The binder covers a largely helical face of a carrier domain-containing protein from Pseudomonas. On this face, a patch of valines and a methionine is bordered by acidic side chains.

Target sequence: MGLSVVEISVEAKVAYILSEYLGVSCKLESCLRIVEDLNVDSMGVVEIVVLIGEEFDIEVPPDQVARWRSVMDIINTVQDVLRR

Starting minibinder sequence: QRRRLSRRERRRARFWRRQPERLKRAFVRLLLAFVEILLRRFGPGLDLRWRAPDGTVYTAAEVAGIPRETLAAYADSPSLQAFFAQAMAAVAQ

Here is the predicted structure of the unmutated complex.
């Protein structure tokens, strides 16, 4: 039952995209705050949304983006959209 | 007199200048989604404007009427990026 690919793929892919965007080499914990911990501004969030949408071939809901506070929120959004 | 671009604005211009057309279209699609949310919430009283590089000032409603290909050509423009950031911040309120 090695079917953890979905979980590893989404969480791992989001962490990878963020680490590449931020230029950091360490693994990003999902509890980190987008503004306070990662110093991402409003336009940085837009850039992340576009990169996420391209990676997962999804349309990220704008209302959710506006309410994102942590990396976990991003992961949850992607998981929610993929379940639809 | 022309405004000088900040370091952050220059970095973003370079980032978006390098992106393929499909990402510029995704950028515009997301922008227009935020603009449409705001127009539905606030109607014609929405006080959000875009100052294009040529100096022309567009209301949010006028931006929604600009062809997507035209807006995509401005994806590396700091003024359109600032407009986008303002739109997103307004949706969050």
């Amino acid at each position: 039952m090695g079917l953890s690919v979905v979980e590893i793929s989404v969480e791992a892919k989001v962490a990878y995209i963020l680490s590449e965007y931020l230029g950091v080499s360490c693994k990003l914990e999902s509890c980190l705050r987008i503004v306070e911990d990662l110093n991402v501004d409003s336009m940085g969030v837009v850039e992340i949304v576009v990169l996420i949408g391209e990676e997962f071939d999804i349309e990220v809901p704008p209302d959710q983006v506006a309410r994102w506070r942590s990396v976990m929120d991003i992961i949850n959004t992607v998981q929610d959209v993929l379940r639809r | 007199q022309r405004r000088r671009l900040s370091r952050r604005e220059r970095r973003r211009a370079r980032f978006w200048r390098r992106q393929p057309e499909r990402l510029k279209r995704a950028f515009v699609r997301l922008l227009l989604a935020f603009v449409e949310i705001l127009l539905r919430r606030f109607g014609p009283g929405l006080d959000l404007r875009w100052r294009a590089p040529d100096g022309t000032v567009y209301t949010a409603a006028e931006v929604a009427g600009i062809p997507r290909e035209t807006l995509a050509a401005y994806a590396d423009s700091p003024s359109l990026q600032a407009f986008f950031a303002q739109a997103m911040a307004a949706v969050a309120q």

All structures and effects described here come from computational prediction, and none has been measured. Each design is compared with the parent sequence, the best one so far, and its edits are dropped unless it becomes the new parent.

## Design 1: G45S/M88F

Binder G45 lies in a loop with no lasting target contact, while M88, in helix 5, rests on target S42, V45 and V46. The variant is predicted to bind much worse. The pose shifts, S45 stays unengaged, and F88 retains only target S42. Either the larger ring or reduced loop flexibility could be responsible.

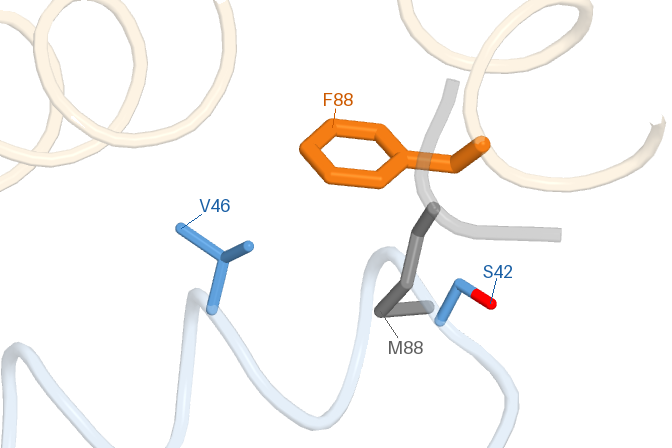
M88F near target S42 and V46, with the old binder laid onto the new pose, the old side chain gray, the new one orange and target residues blue. The close-ups each come from a single predicted structure, whose polar contacts are dashed; a bond that most other predictions lack is treated as absent in the text.

## Design 2: R22N/L23I

In binder helix 2, R22 forms a salt bridge with target E54, and L23 lies against target V50 and E54. The predicted verdict is weaker binding. N22 has no stable partner and I23 keeps only V50. Short, neutral asparagine cannot replace the ion pair, which may explain the decline.

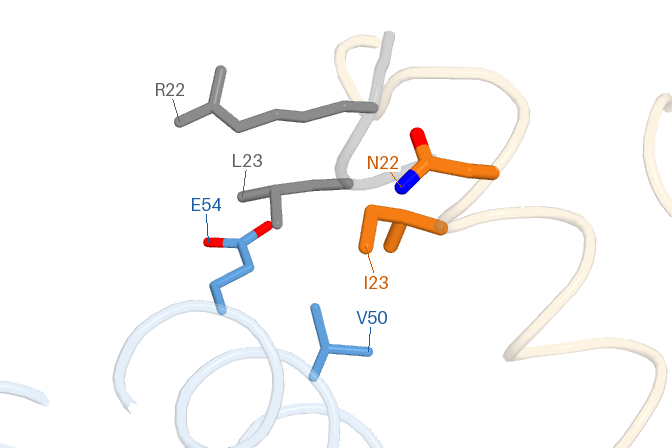
R22N and L23I beside target V50 and E54.

## Design 3: R22H/A85Q

Binder R22 pairs with target E54, and A85, in helix 5, grazes target S42 and M43. The prediction marks this as a poorer binder. H22 hydrogen-bonds to E54, while Q85 hydrogen-bonds to S42 and meets M43. These contacts may not repay the lost salt bridge, since histidine is mostly uncharged.

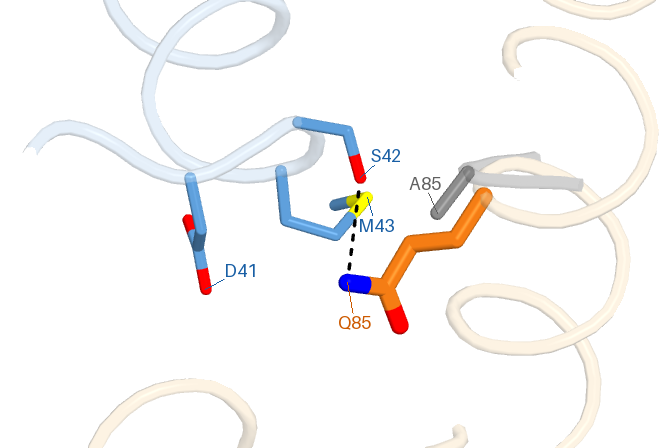
A85Q beside target D41, S42 and M43.

## Design 4: L30F/V91M

Binder L30, in helix 2, contacts target V49, and V91, in helix 5, just reaches target A66. Predicted binding moves downward. F30 spreads over target V46, V49, P62 and V65, and M91 settles against A66. Binder F34 loses V65, however, so the new ring may partly displace a neighbor.

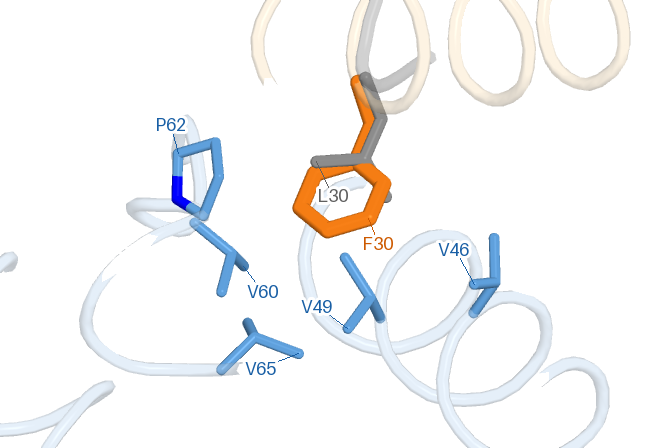
L30F among target V46, V49, V60, P62 and V65.

## Design 5: R12M/L30F

Binder R12, in helix 1, forms salt bridges with target D41 and E47 and lies along target M43, while L30 touches target V49. For predicted binding, the pair is detrimental. M12 still meets M43 and E47 but has no charge to offer the acids, a likely cost. F30 again takes target V65 from binder F34.

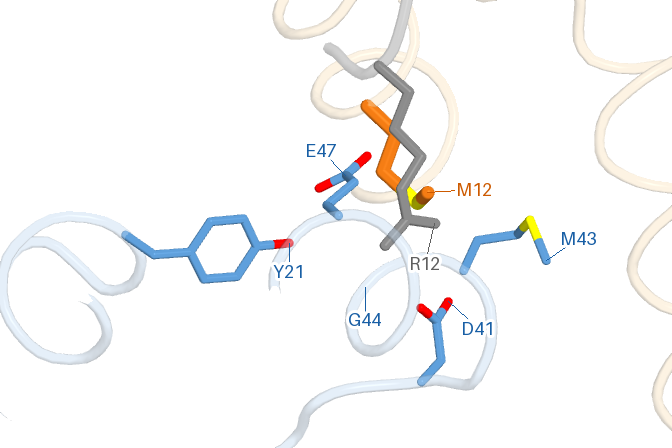
R12M near target D41, M43 and E47.

## Design 6: I37Y/F84A

Binder I37, in helix 2, brushes target P62, and F84, in helix 5, covers target V46. The result is a large predicted setback. No reliable complex emerges, so the new contacts are unknown. Removing the F84 ring could leave a hydrophobic gap, though the bulkier tyrosine may also interfere.

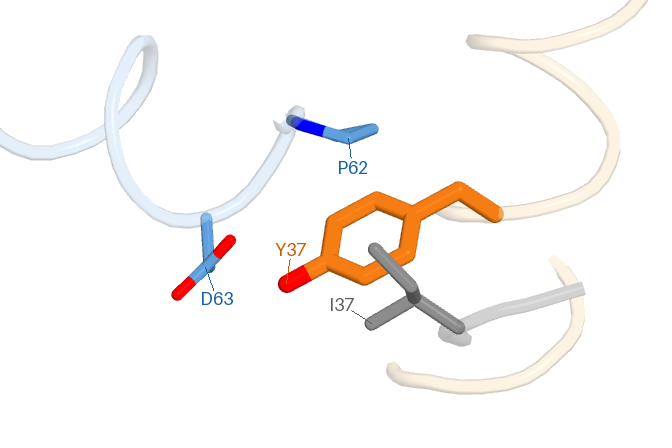
I37Y near target P62 and D63.

## Design 7: R8Y/F84L

Binder R8, in helix 1, forms a salt bridge with target D41, and F84 sits against target V46. This variant is expected to bind far worse. Its placement is too uncertain to read contacts from. Both F84 replacements accompany this uncertainty, suggesting that the ring matters, but R8 also loses its charge here.

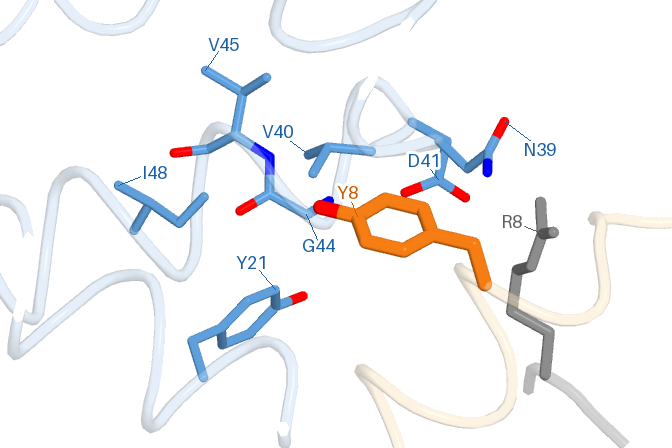
R8Y near target Y21, N39 and D41, with the variant laid onto the earlier design's pose.

## Design 8: F27D/A85Q

Binder F27, in helix 2, lies on target M43 and V46, and A85 skims target S42 and M43. The computed verdict is much weaker binding. No dependable arrangement is found. Since A85Q allowed one in design 3, suspicion falls on the aspartate, a charge facing a hydrophobic patch with acidic borders.

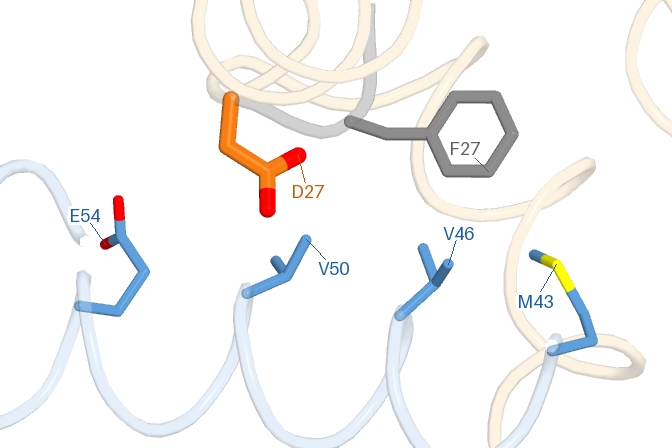
F27D near target M43, V46, V50 and E54, with the variant laid onto the earlier design's pose.

## Design 9: F27L/M88F

Binder F27 contacts target M43 and V46, while M88 contacts target S42, V45 and V46. The prediction is of a far better binder, which becomes the parent sequence. L27 moves to target V50, and F88 keeps methionine's partners while adding target V65. Because M88F fared badly alongside G45S, its value seems to depend on context, and the smaller leucine may let the ring seat properly.

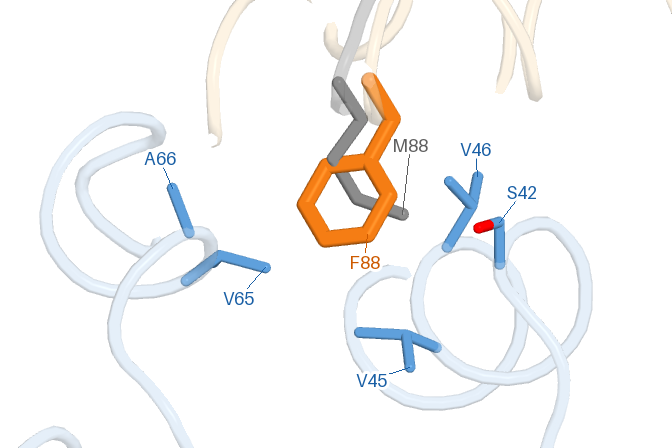
M88F among target S42, V45, V46, V65 and A66.

## Design 10: R12K/L31K

Binder R12 bridges target D41 and E47, whereas L31, in helix 2, has no regular target partner. Predicted binding falls steeply. K12 keeps both salt bridges and hydrogen-bonds to target Y21, and K31 meets target M43. Yet binder R8 loses its salt bridge and F88 leaves target V45 and V65, so preserving the charge at position 12 appears insufficient.

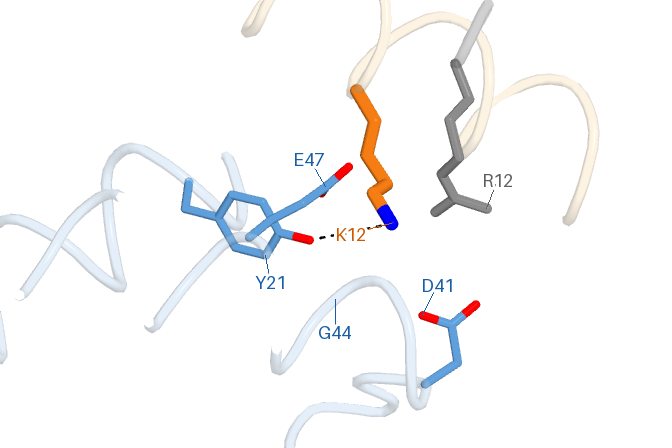
R12K near target Y21, D41 and E47, with the old binder laid onto the new pose.

## Design 11: L27F/L30H

Binder L27 touches target V50, and L30 now touches target V46 and V49. As far as predicted binding goes, the edits are harmful. F27 stays on V50, while H30 gives up V46 and meets target V49, V50 and V60. Polar histidine may suit these valines poorly, and restoring the ring at position 27 may also cost something.

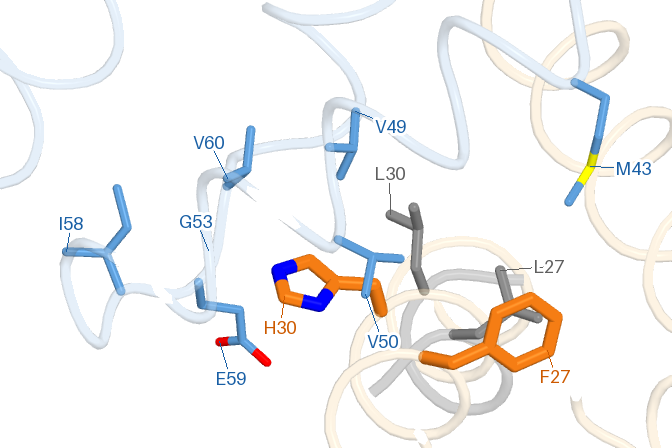
L27F and L30H near target M43, V49, V50 and V60.

## Design 12: A85P/A92G

In binder helix 5, A85 rests against target M43 and A92 against target A66. Together the edits bring a major predicted setback. Neither new residue holds a contact, binder Q81 loses M43, and F88 loses target V45 and V65. Proline removes a backbone hydrogen-bond donor and glycine adds flexibility, so the helix may be disturbed.

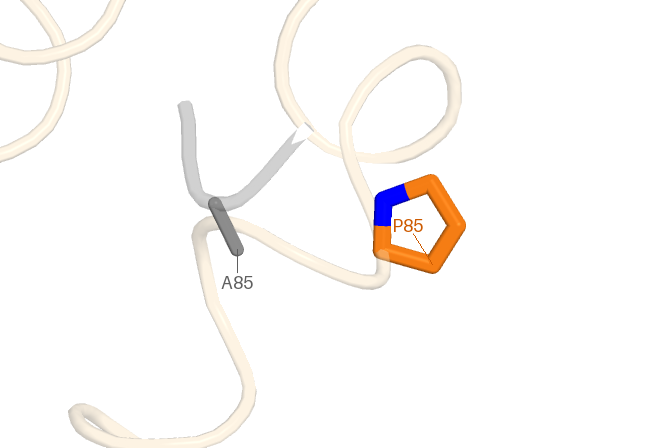
A85P, with the old binder laid onto the new pose and no target residue close enough to be drawn.

## Design 13: F88W/A92Y

Binder F88 occupies the site formed by target S42, V45, V46 and V65, and A92 adjoins target A66. The variant is modelled as binding far worse. W88 keeps that site and adds A66, while Y92 reaches target R69. The contacts do not explain the loss, although large rings a turn apart might crowd the helix.

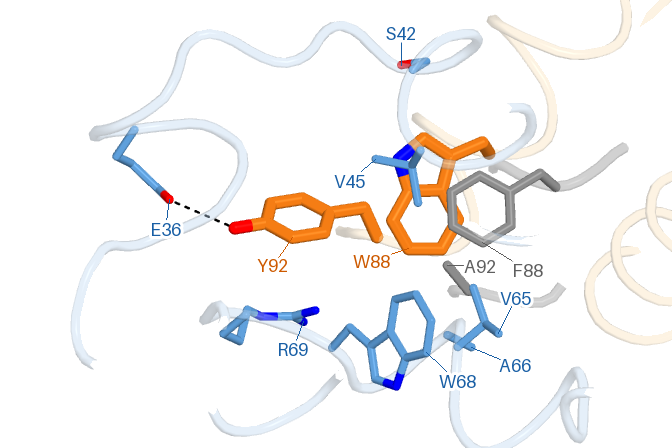
F88W and A92Y near target S42, V45, V65, A66 and R69.

## Design 14: R8K/A92E

Binder R8 pairs with target D41, and A92 touches target A66. The verdict on predicted binding is a sharp decline. K8 only grazes target N39 and D41, and E92 hydrogen-bonds to target S42. Binder W16 and L30 also lose packing contacts, suggesting that the new polar bonds come at the expense of hydrophobic fit.

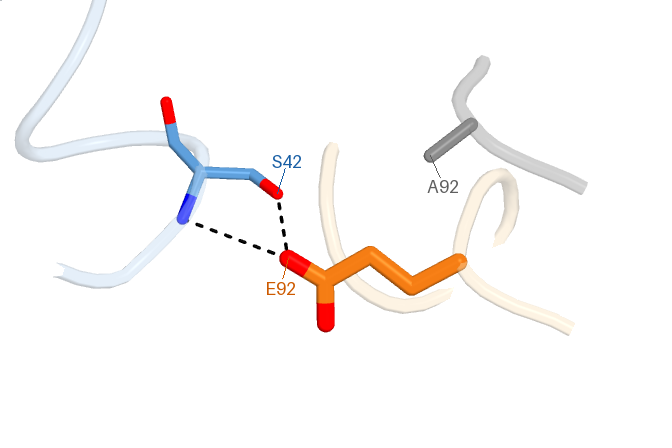
A92E beside target S42, with the old binder laid onto the new pose.

## Design 15: A26P/F88M

Binder A26, in helix 2, lightly touches target V50, while F88 spans target S42, V45, V46 and V65. The prediction points to a much poorer binder. P26 stays marginal, near target V50 and E54, and M88 fails to reach V65. Both that loss and a proline within a helix are plausible causes.

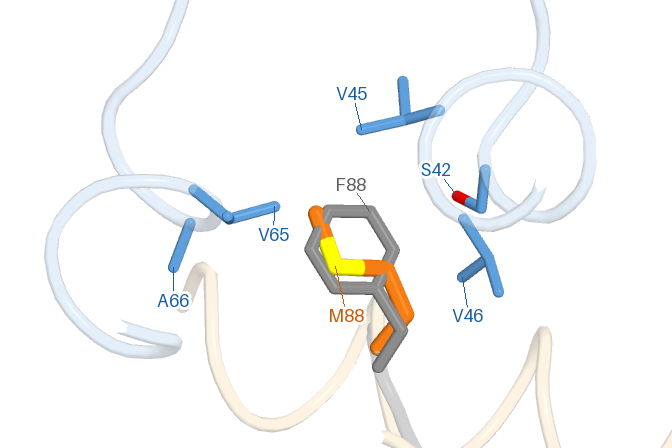
F88M among target S42, V45, V46, V65 and A66.

## Design 16: L23Q/F88L

Binder L23 lies against target E54, and F88 against target S42, V45, V46 and V65. The computed direction of binding is strongly downward. Q23 switches to target V50, and L88 gains target A66 but loses V46 and V65. Leucine may fill this site less well, though glutamine beside a valine could also contribute.

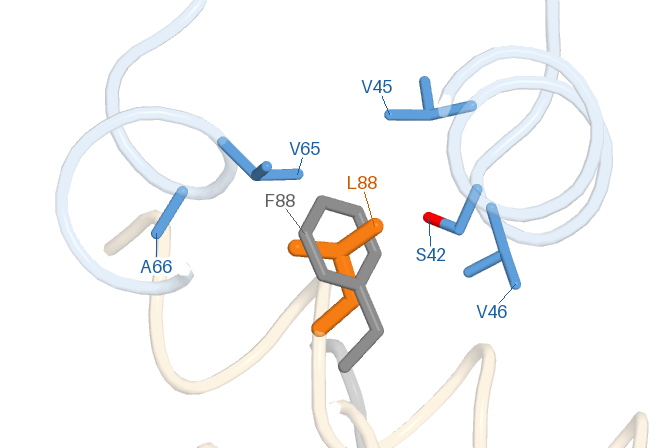
F88L among target S42, V45, V46, V65 and A66.

## Design 17: Q81M/V91M

In binder helix 5, Q81 contacts target M43 and V91 brushes target A66. For expected binding, the edits are unfavorable. M81 keeps M43 and M91 sits more fully on A66, so the contacts offer no clear explanation.

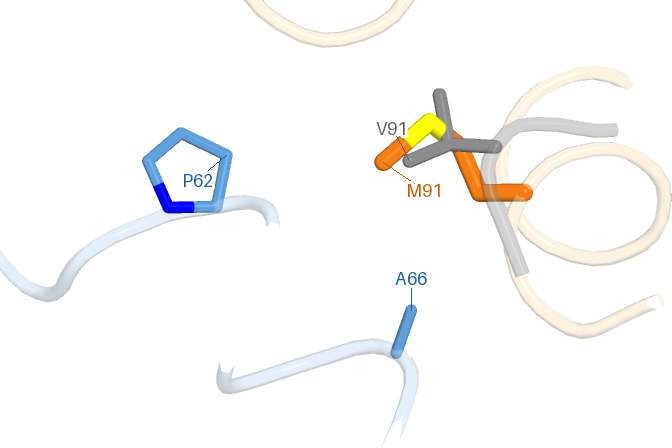
V91M near target P62 and A66.

## Design 18: A26Y/A92W

Binder A26 skims target V50, and A92 sits against target A66. The outcome is a severe predicted setback. Y26 reaches target V49, E59 and V60, and W92 reaches target V35, V45 and R69, each also hydrogen-bonding to the target backbone. The pose shifts, with binder L27 leaving target V50 and L30 leaving V49. The rings seem to gain their contacts by unseating existing ones.

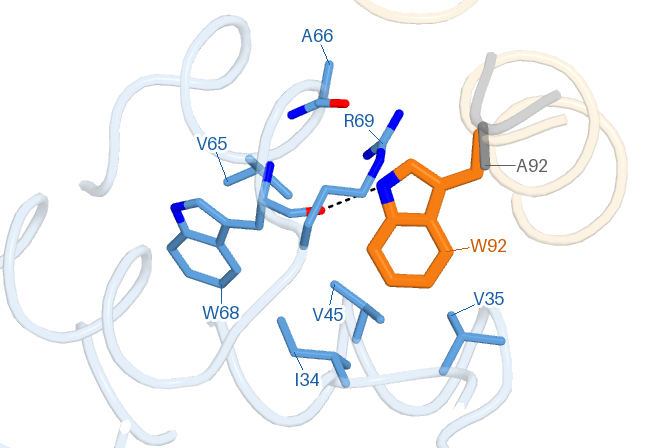
A92W near target V35, V45, A66 and R69, with the old binder laid onto the new pose.

## Design 19: W16R/A85G

Binder W16, in helix 1, hydrogen-bonds to target E47 and lies on target E47 and V50, while A85 touches target M43. The variant is predicted to bind better and becomes the parent sequence. R16 only grazes M43, and G85 only grazes target S42. The pose shifts, bringing binder F15 onto target L51 and L23 onto target V46 and E47, although R8 loses its salt bridge. Less bulk may let the helices settle differently, but neither edit can be credited alone.

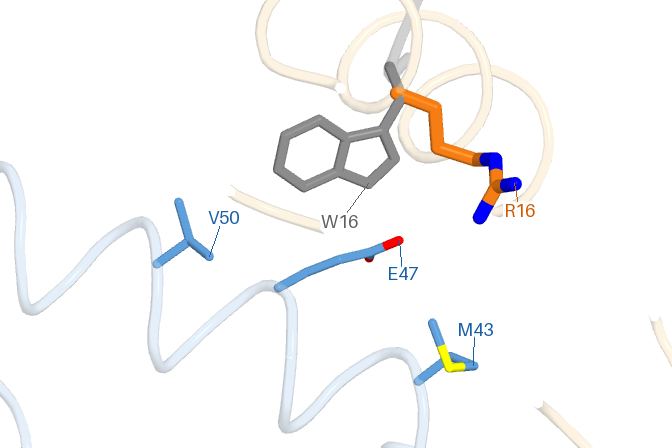
W16R near target M43, E47 and V50.

## What the target asks of a binder

The best design overall carries W16R/F27L/A85G/M88F and has a confidently modelled interface, with predicted binding far better than at the start.

Final sequence: QRRRLSRRERRRARFRRRQPERLKRALVRLLLAFVEILLRRFGPGLDLRWRAPDGTVYTAAEVAGIPRETLAAYADSPSLQAFFGQAFAAVAQ

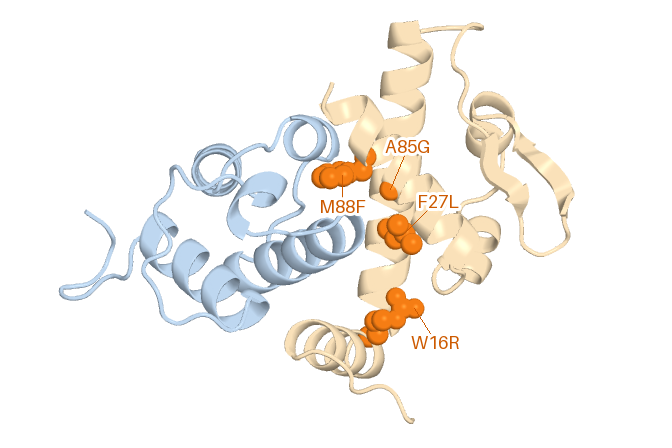
The whole final complex, with the target pale blue, the binder pale orange and side chains that differ from the start shown as orange spheres.

Because the edits came in pairs, preferences at single positions remain inferences. The predictions favor a hydrophobic center built from binder helices 2 and 5. Leucines at binder positions 23, 27 and 30 share target V46, with L27 also covering target M43 and L30 reaching target V49, P62 and V65. Binder F34 meets target V65 and A66, F84 meets target S42 and V46, and F88, favored in combination with L27, meets target V35, S42 and V45. From helix 1, binder F15 covers target V50 and L51.

Around this center, the predictions favor arginines facing the acids: binder R12 with target D41 and E47, R22 with target E54, and R29 with target E59. Binder R8 and R11 add hydrogen bonds to the target backbone.

They disfavor designs that remove those charges at binder positions 12 or 22, put charged or polar groups at 27 or 30, shrink F84, or place proline in the contacting helices. Small residues appear to suit binder positions 26, 85 and 92, with alanine preferred at 92. Larger side chains often add contacts while predicted binding falls, so the fit of the whole interface seems to matter more than the reach of any one residue.